Substitutions in a nanobody directed at a YcfA family protein

The site on this YcfA family protein posed a problem of mixed chemistry. Its largely helical surface placed aliphatic and aromatic side chains beside charged ones, so a binder had to cover nonpolar patches while leaving the charges paired or open to water.

Target sequence: MPAWKAIKWRELVIFLKEAGFEGPYSGGKHQYLVKGELKLTIPNPHEADISIGLLSKILKQAHISRDEWEKL

Starting nanobody (VHH): QVQLVESGGGLVQAGGSLRLSCAASGSVSSISNMGWYRQAPGKQRDFLAVILSSGWTLYADSVKGRFTISRDNAKNTAYLQMNSLKVEDTAVYYCAARLDENRFKEYWGQGTQVTVSS

Modelled complex:
């Protein structure tokens, strides 16, 4: 069962791509993905994990519930 | 129950090429993504590449331009074409897969040895 924890940048991007987002695209300081009219900003790739707090904010902006993220 | 079986490993001279295959079998309903990793002696397992059912790919910087991942969704098989091989590519290569119904559960193969001689 997946845990509510810090994750690597690639794991976030893989999940978002599987959820139907297009990208990632470069936005200068940040990257972004698109789904319909929704534009979702994420950090540029780093070796450091994406923190739980940042993950929660990103998923909220993506309209992805904690249940959907943890489901499966 | 899902099993992953890698094949195509072996001994190759530096500058050469190998093509790895990973076939998924068993009670496979739908594979969400498939990927390749490797582990050299005394090192951590490293991500190499992943391919989604849509065909989207992501590569580790260390292999970008030399390795190509592809998949045959009908056969539930992923491939890793490895060109311009270097001695540092010597490792056990592992296939991993995730299914649509449980994208956080990873299935792993037993690995195939790739040895690159100078």
């Amino acid at each position: 069962m997946p845990a509510w924890k810090a994750i690597k940048w690639r794991e976030l991007v893989i999940f978002l791509k599987e959820a139907g987002f297009e990208g990632p695209y470069s936005g200068g300081k940040h990257q972004y993905l698109v789904k319909g009219e929704l534009k979702l900003t994420i950090p540029n790739p780093h070796e450091a994990d994406i923190s739980i707090g940042l993950l929660s904010k990103i998923l909220k902006q993506a309209h992805i519930s904690r249940d959907e993220w943890e489901k499966l | 129950q899902v099993q992953l079986v890698e094949s195509g490993g072996g001994l190759v001279q530096a500058g050469g090429s190998l093509r790895l295959s990973c076939a998924a079998s068993g009670s496979v309903s739908s594979i969400s993504n498939m990927g390749w990793y490797r582990q050299a002696p005394g090192k951590q397992r490293d991500f190499l590449a992943v391919i989604l059912s849509s065909g989207w790919t992501l590569y580790a910087d260390s292999v970008k331009g030399r390795f190509t991942i592809s998949r045959d969704n009908a056969k539930n098989t992923a491939y890793l074409q490895m060109n311009s091989l270097k001695v540092e590519d010597t490792a056990v290569y592992y296939c991993a897969a995730r299914l649509d119904e449980n994208r956080f559960k990873e299935y792993w193969g037993q690995g195939t040895q790739v040895t690159v001689s100078s």

All structures were predicted, and every effect described rests on a model's assessment of the interface, not on measurement. Residues are numbered sequentially along each chain, without an antibody numbering scheme.

In the starting model, binder S32 and N33, in the first complementarity-determining region (CDR1), hydrogen-bonded to target E18. Framework F47 and CDR2 residues V50, L52, W56 and L58 lay along the target helix from W9 to E18. In CDR3, R103 met target E18, and F104 touched target P2, F15, W69 and L72. Each mutant was built from, and compared with, the best design so far, called the parent.

1. L58G underperformed the parent in silico. The CDR2 leucine had rested against target W9 and R10, and the mutant could not be placed reliably. Glycine has no side chain, so the substitution probably removed useful nonpolar contact, although it may also have loosened the backbone.

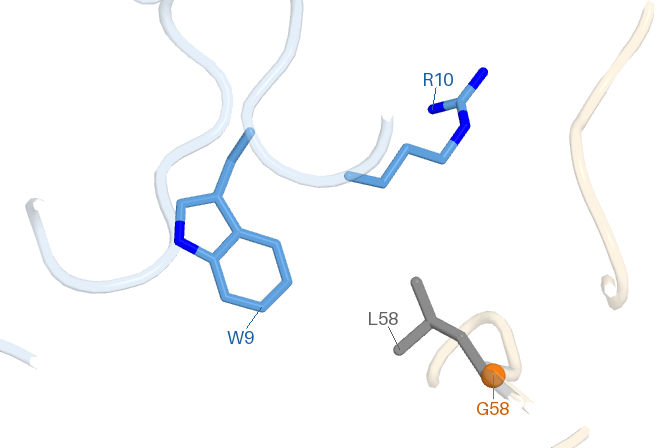
L58G overlaid on the parent pose near target W9 and R10, with the old side chain gray, the new residue orange and target residues blue. Dashes in these pictures mark polar contacts in a single prediction; the text follows the consensus of the predictions, so the two can differ.

2. S32G+L52I+R103W was predicted to bind worse. All three original residues had contacted target E18, the serine through a hydrogen bond, and L52 had also touched target K17. No dependable complex emerged, and the loss could not be assigned to any one substitution.

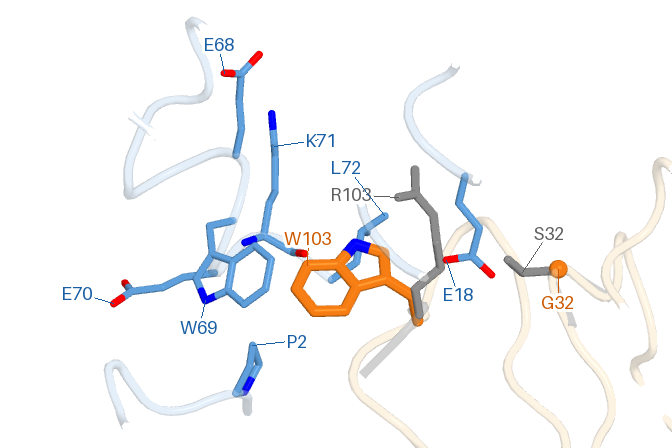
R103W and S32G overlaid on the parent pose near target E18, W69 and L72.

3. W56D+N102T+R103G underperformed by a wide margin. Binder W56 had covered target V13 and K17, R103 had met E18, and N102 had only grazed L72. The mutant's placement was uncertain, but losing two large side chains and bringing a carboxylate near valine were plausible costs.

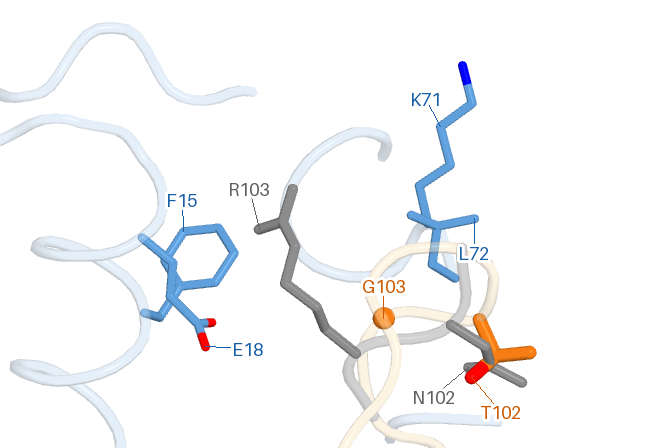
R103G and N102T overlaid on the parent pose near target F15, E18, K71 and L72.

4. F104W outperformed the parent in silico and was carried forward. The CDR3 tryptophan kept contact with target F15 and W69, exchanged P2 and L72 for A3 and E70, and hydrogen-bonded to the E70 backbone. Binder R98 also gained contact with target F15. Unlike phenylalanine, tryptophan can donate a hydrogen bond as well as pack, which may have suited the target's C-terminal end.

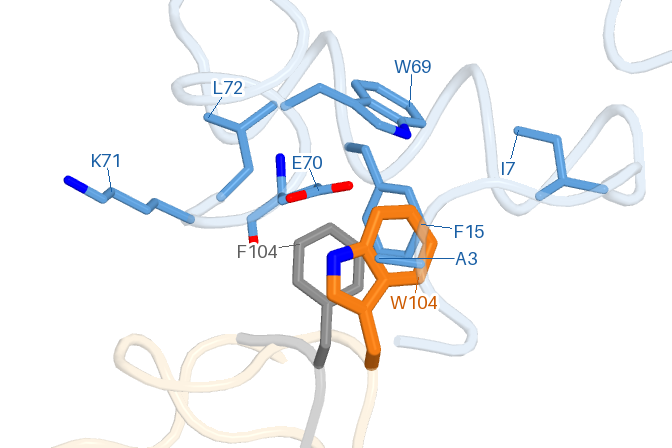
F104W among target A3, F15, W69 and E70.

5. For W56N+R103F+W104L, predicted binding was far worse, with no trustworthy pose. In the parent, W56 had covered target V13, K17 and P24, R103 had formed a salt bridge with E18, and W104 had bonded to the E70 backbone. Two indole rings and a charge disappeared together, leaving their separate contributions unresolved.

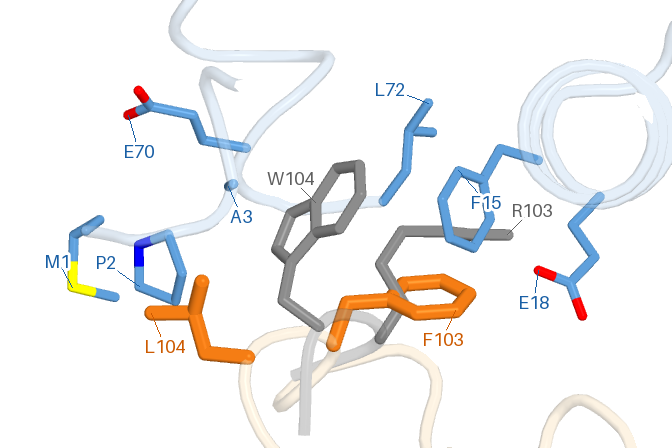
R103F and W104L overlaid on the parent pose near target A3, F15, E18 and E70.

6. L52G+L58Y+R98P greatly underperformed in silico. The leucines had touched opposite ends of the target helix, while R98 had paired with target E11 and lain against F15. No reliable complex was obtained. Lost packing at position 52, a lost salt bridge and proline's restriction of CDR3 could each have contributed.

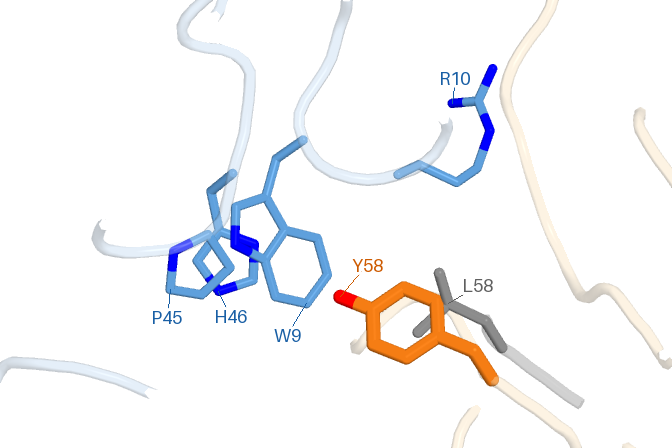
L58Y beside target W9, R10, P45 and H46.

7. S32G+L52I+D100I was predicted to bind better and became the parent. G32 gave up the hydrogen bond to target E18, I52 retained K17 and E18, and I100, like the aspartate, scarcely reached L72. Binder W56 gained target I14, whereas CDR3 lost contacts with F15 and E18. These shifts did not clearly explain the gain, although removing an acid near the target's C-terminus may have helped. Mutant 2 shared two of these substitutions, so the third substitution or the different parent apparently mattered.

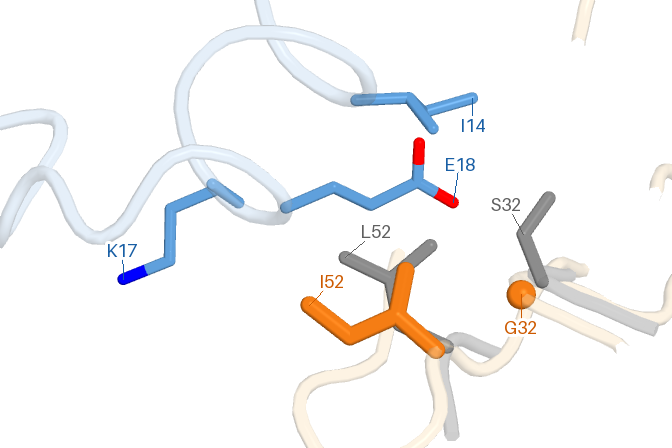
L52I and S32G beside target I14, K17 and E18.

8. W56F underperformed in silico. Phenylalanine preserved contact with target V13, I14 and K17 and added P24, and neighboring CDR2 residues gained contacts too. Across the interface, however, binder W104 lost its packing and hydrogen bond with target L72. The larger indole may have seated the whole nanobody more favorably, something that extra local contacts did not replace.

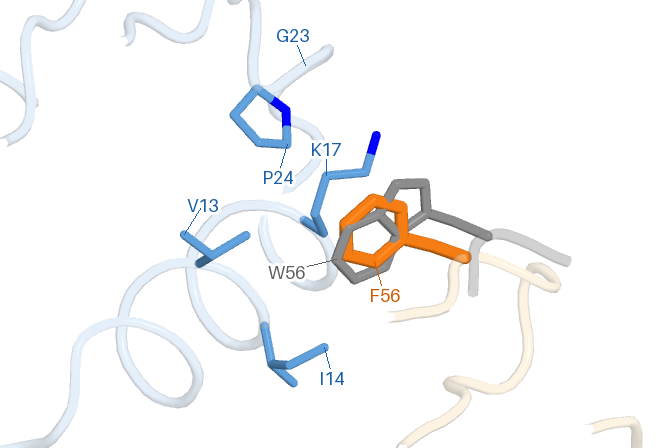
W56F against target V13, I14, K17 and P24.

9. With I52E+L58Y+W104K, the nanobody was predicted to bind worse. E52 touched target I14 and K17 but left E18, and binder N33 lost its hydrogen bond to E18, possibly because the two acids repelled each other. Y58 added target P45. K104 formed a salt bridge with target E70 in place of the tryptophan's contacts with A3, W69 and L72. The new ion pair evidently did not offset the combined losses.

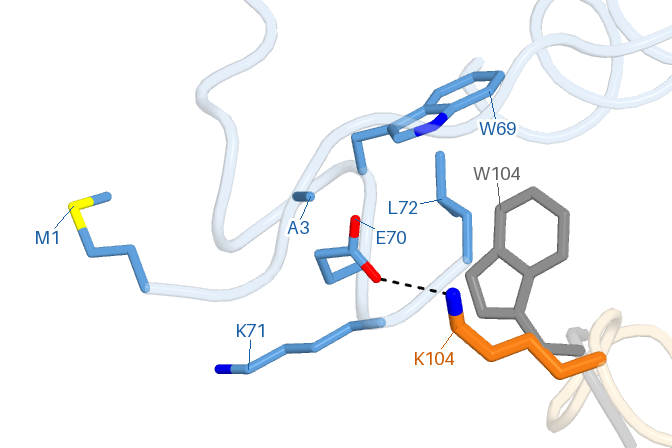
W104K near target A3, W69, E70 and L72.

10. N33S+W56L+W104R was predicted to bind far worse. N33 had hydrogen-bonded to target E18, W56 had covered the helix, and W104 had bonded to the backbone of target W69 and L72. With all three CDRs altered and no credible pose, no single cause could be identified.

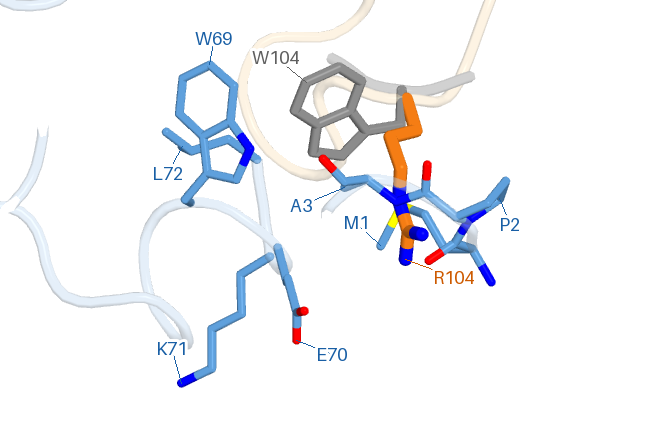
W104R overlaid on the parent pose near target A3, W69, E70 and L72.

11. S53R+N102R+R103W outperformed the parent in silico, and all three substitutions were retained. R103 had touched target F15 and L72 and bonded to the E11 backbone. W103 instead lay across E11, I14 and F15 and hydrogen-bonded to E18. Binder W104 gained target I7 and E11 while losing its bond to the L72 backbone. Position 53 still had no steady contact and position 102 remained marginal. The indole's match to this mixed nonpolar and acidic patch was therefore the likeliest explanation, though it was not isolated, and R103W had also appeared in the unfavorable mutant 2.

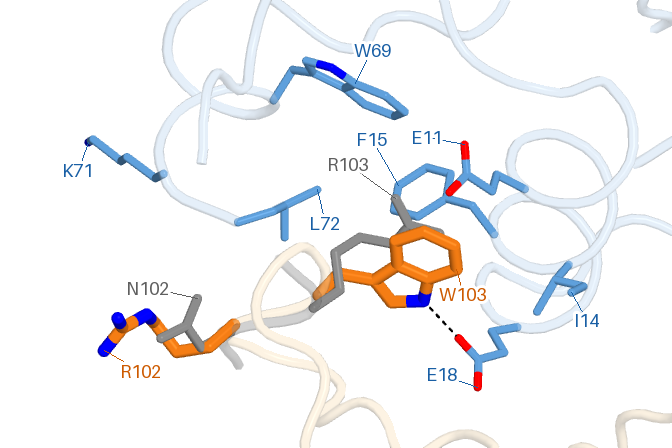
R103W and N102R with target E11, I14, F15, E18, K71 and L72.

12. G32Q+R102L+W104N underperformed heavily in silico and gave no reliable pose. G32 and R102 had only brushed the target, whereas W104 had nestled among target I7, E11, W69 and L72. Asparagine may have been too short to span these residues, but crowding by glutamine near target E18 was also possible.

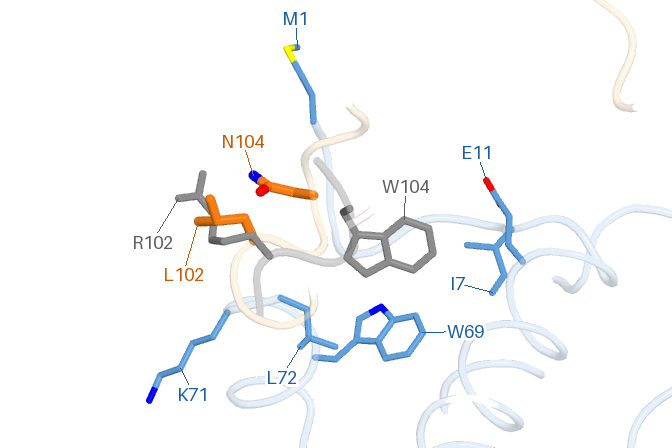
W104N and R102L overlaid on the parent pose near target I7, E11, W69 and L72.

13. W104R was predicted to bind about as well as the parent, which was kept. Arginine relinquished target I7 and E11 but still lay against W69 and L72, and it hydrogen-bonded to the backbone of W69, E70 and L72. Elsewhere, binder W103 gained target W69, binder L58 lost W9, and binder E106 approached the like-charged E11. Backbone bonding apparently compensated for lost ring contact. This suggested that the large loss in mutant 10 involved its other substitutions, although the parents differed.

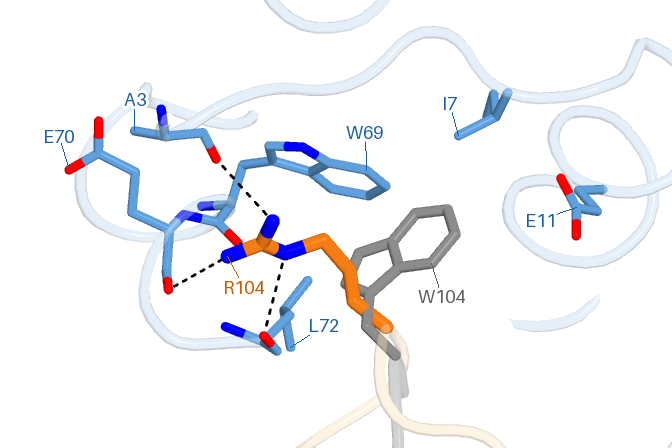
W104R among target I7, E11, W69, E70 and L72.

14. G32Y+V50P+I52T was predicted to bind much worse. V50 had contacted target I14, I52 had leaned on K17 and E18, and G32 had just reached E18. The new arrangement was uncertain. Proline may have distorted the strand entering CDR2, threonine offered less nonpolar surface, and tyrosine may have been too bulky.

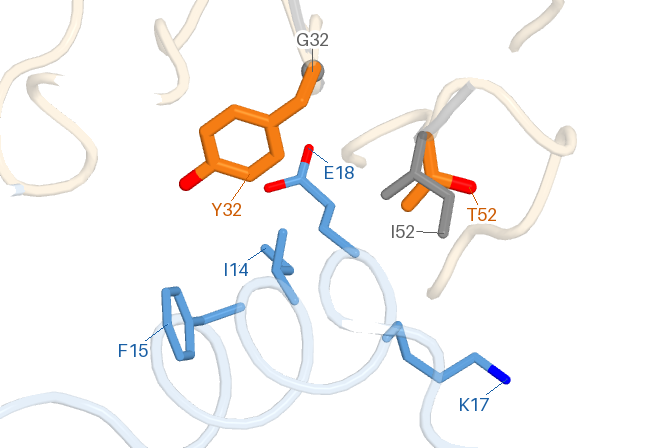
I52T and G32Y overlaid on the parent pose near target I14, F15, K17 and E18.

15. N33S+I52T+W103G fell far short of the parent in silico. S33 preserved the hydrogen bonds to target E18 but lost packing against I14 and E18. T52 only skimmed target K17, and G103 left the E11, I14 and F15 patch. Binder W56 also lost target I14, and the salt bridge from binder R98 to E11 broke. Hydrogen bonds to E18 thus seemed insufficient once the surrounding packing was gone.

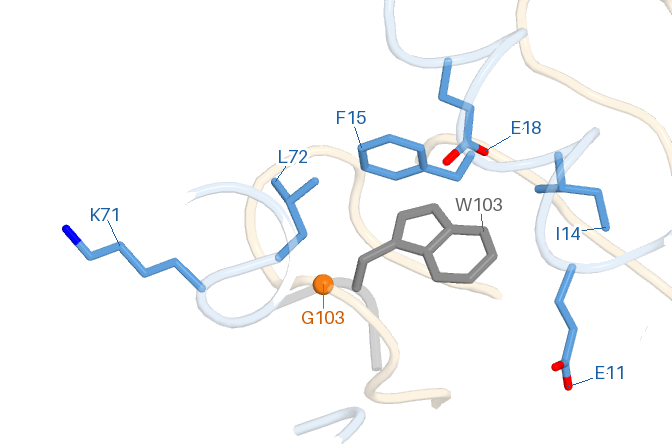
W103G with target E11, I14, F15 and E18.

16. For I52T+R98N+I100L, predicted binding was far worse, and no dependable pose was found. I52 had rested on target K17 and E18, R98 had paired with E11, and I100 had hardly touched L72. Loss of the salt bridge and weaker packing by threonine were reasonable but inseparable explanations.

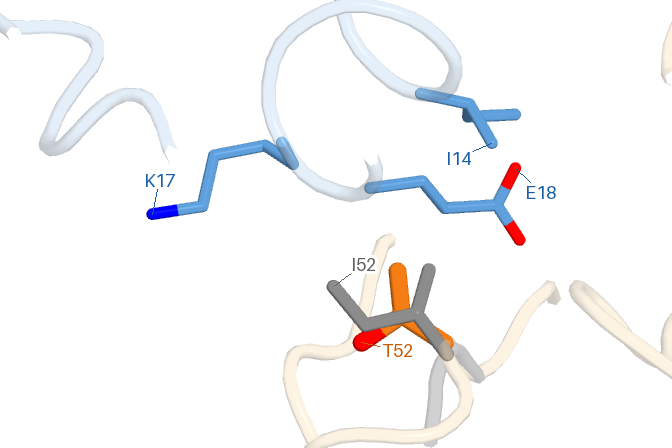
I52T overlaid on the parent pose near target I14, K17 and E18.

17. V50I+L58N+R102Y strongly underperformed in silico. V50 had contacted target I14, and L58 had covered W9 and R10. Both replacements instead met target Y25 in a different pose, N58 through a hydrogen bond, while position 102 lost its faint contact with K71 and L72. The shift suggested that the altered CDR2 no longer fitted the helix well.

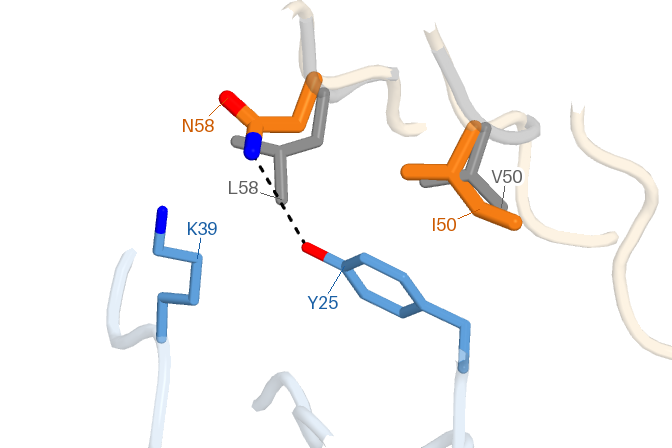
L58N and V50I near target Y25 and K39, with the parent overlaid on the mutant pose.

The best design was mutant 11, which carried S32G+L52I+S53R+D100I+N102R+R103W+F104W relative to the starting nanobody. It was predicted to bind far better than the start, with a confidently modelled interface.

Final sequence: QVQLVESGGGLVQAGGSLRLSCAASGSVSSIGNMGWYRQAPGKQRDFLAVIIRSGWTLYADSVKGRFTISRDNAKNTAYLQMNSLKVEDTAVYYCAARLIERWWKEYWGQGTQVTVSS

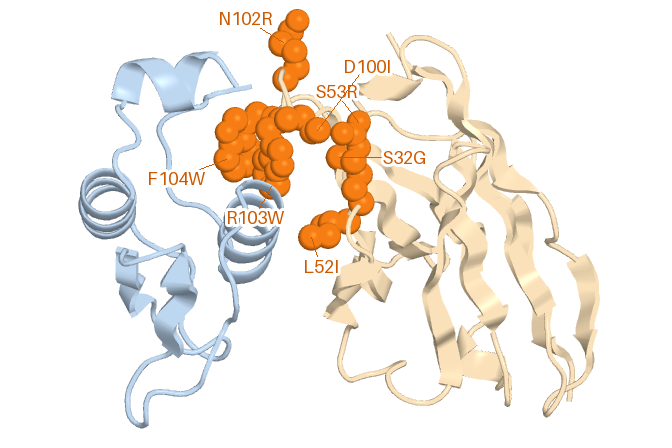
The final complex, with the target pale blue, the binder pale orange and side chains that differ from the start as orange spheres.

The predictions favored broad nonpolar coverage of the target helix, with binder F47 on R10, V50 on I14, I52 on K17 and E18, W56 across V13, I14 and K17, and L58 on W9 and R10. Single substitutions supported tryptophan over phenylalanine at position 56 and leucine over glycine at 58. The favored design also gave the target's acids partners: binder R98 for E11, and N33 and W103 for E18, with W103 additionally covering target I14 and F15. At binder position 104, tryptophan and arginine, both able to pack and donate hydrogen bonds, served about equally.

The predictions disfavored combinations that shortened these contact residues, put threonine or glutamate at binder position 52, replaced R98, or introduced proline at 50 or 98. Combinations with a large residue at 32 also fared poorly. These cautions came from grouped substitutions and were less certain for any individual position.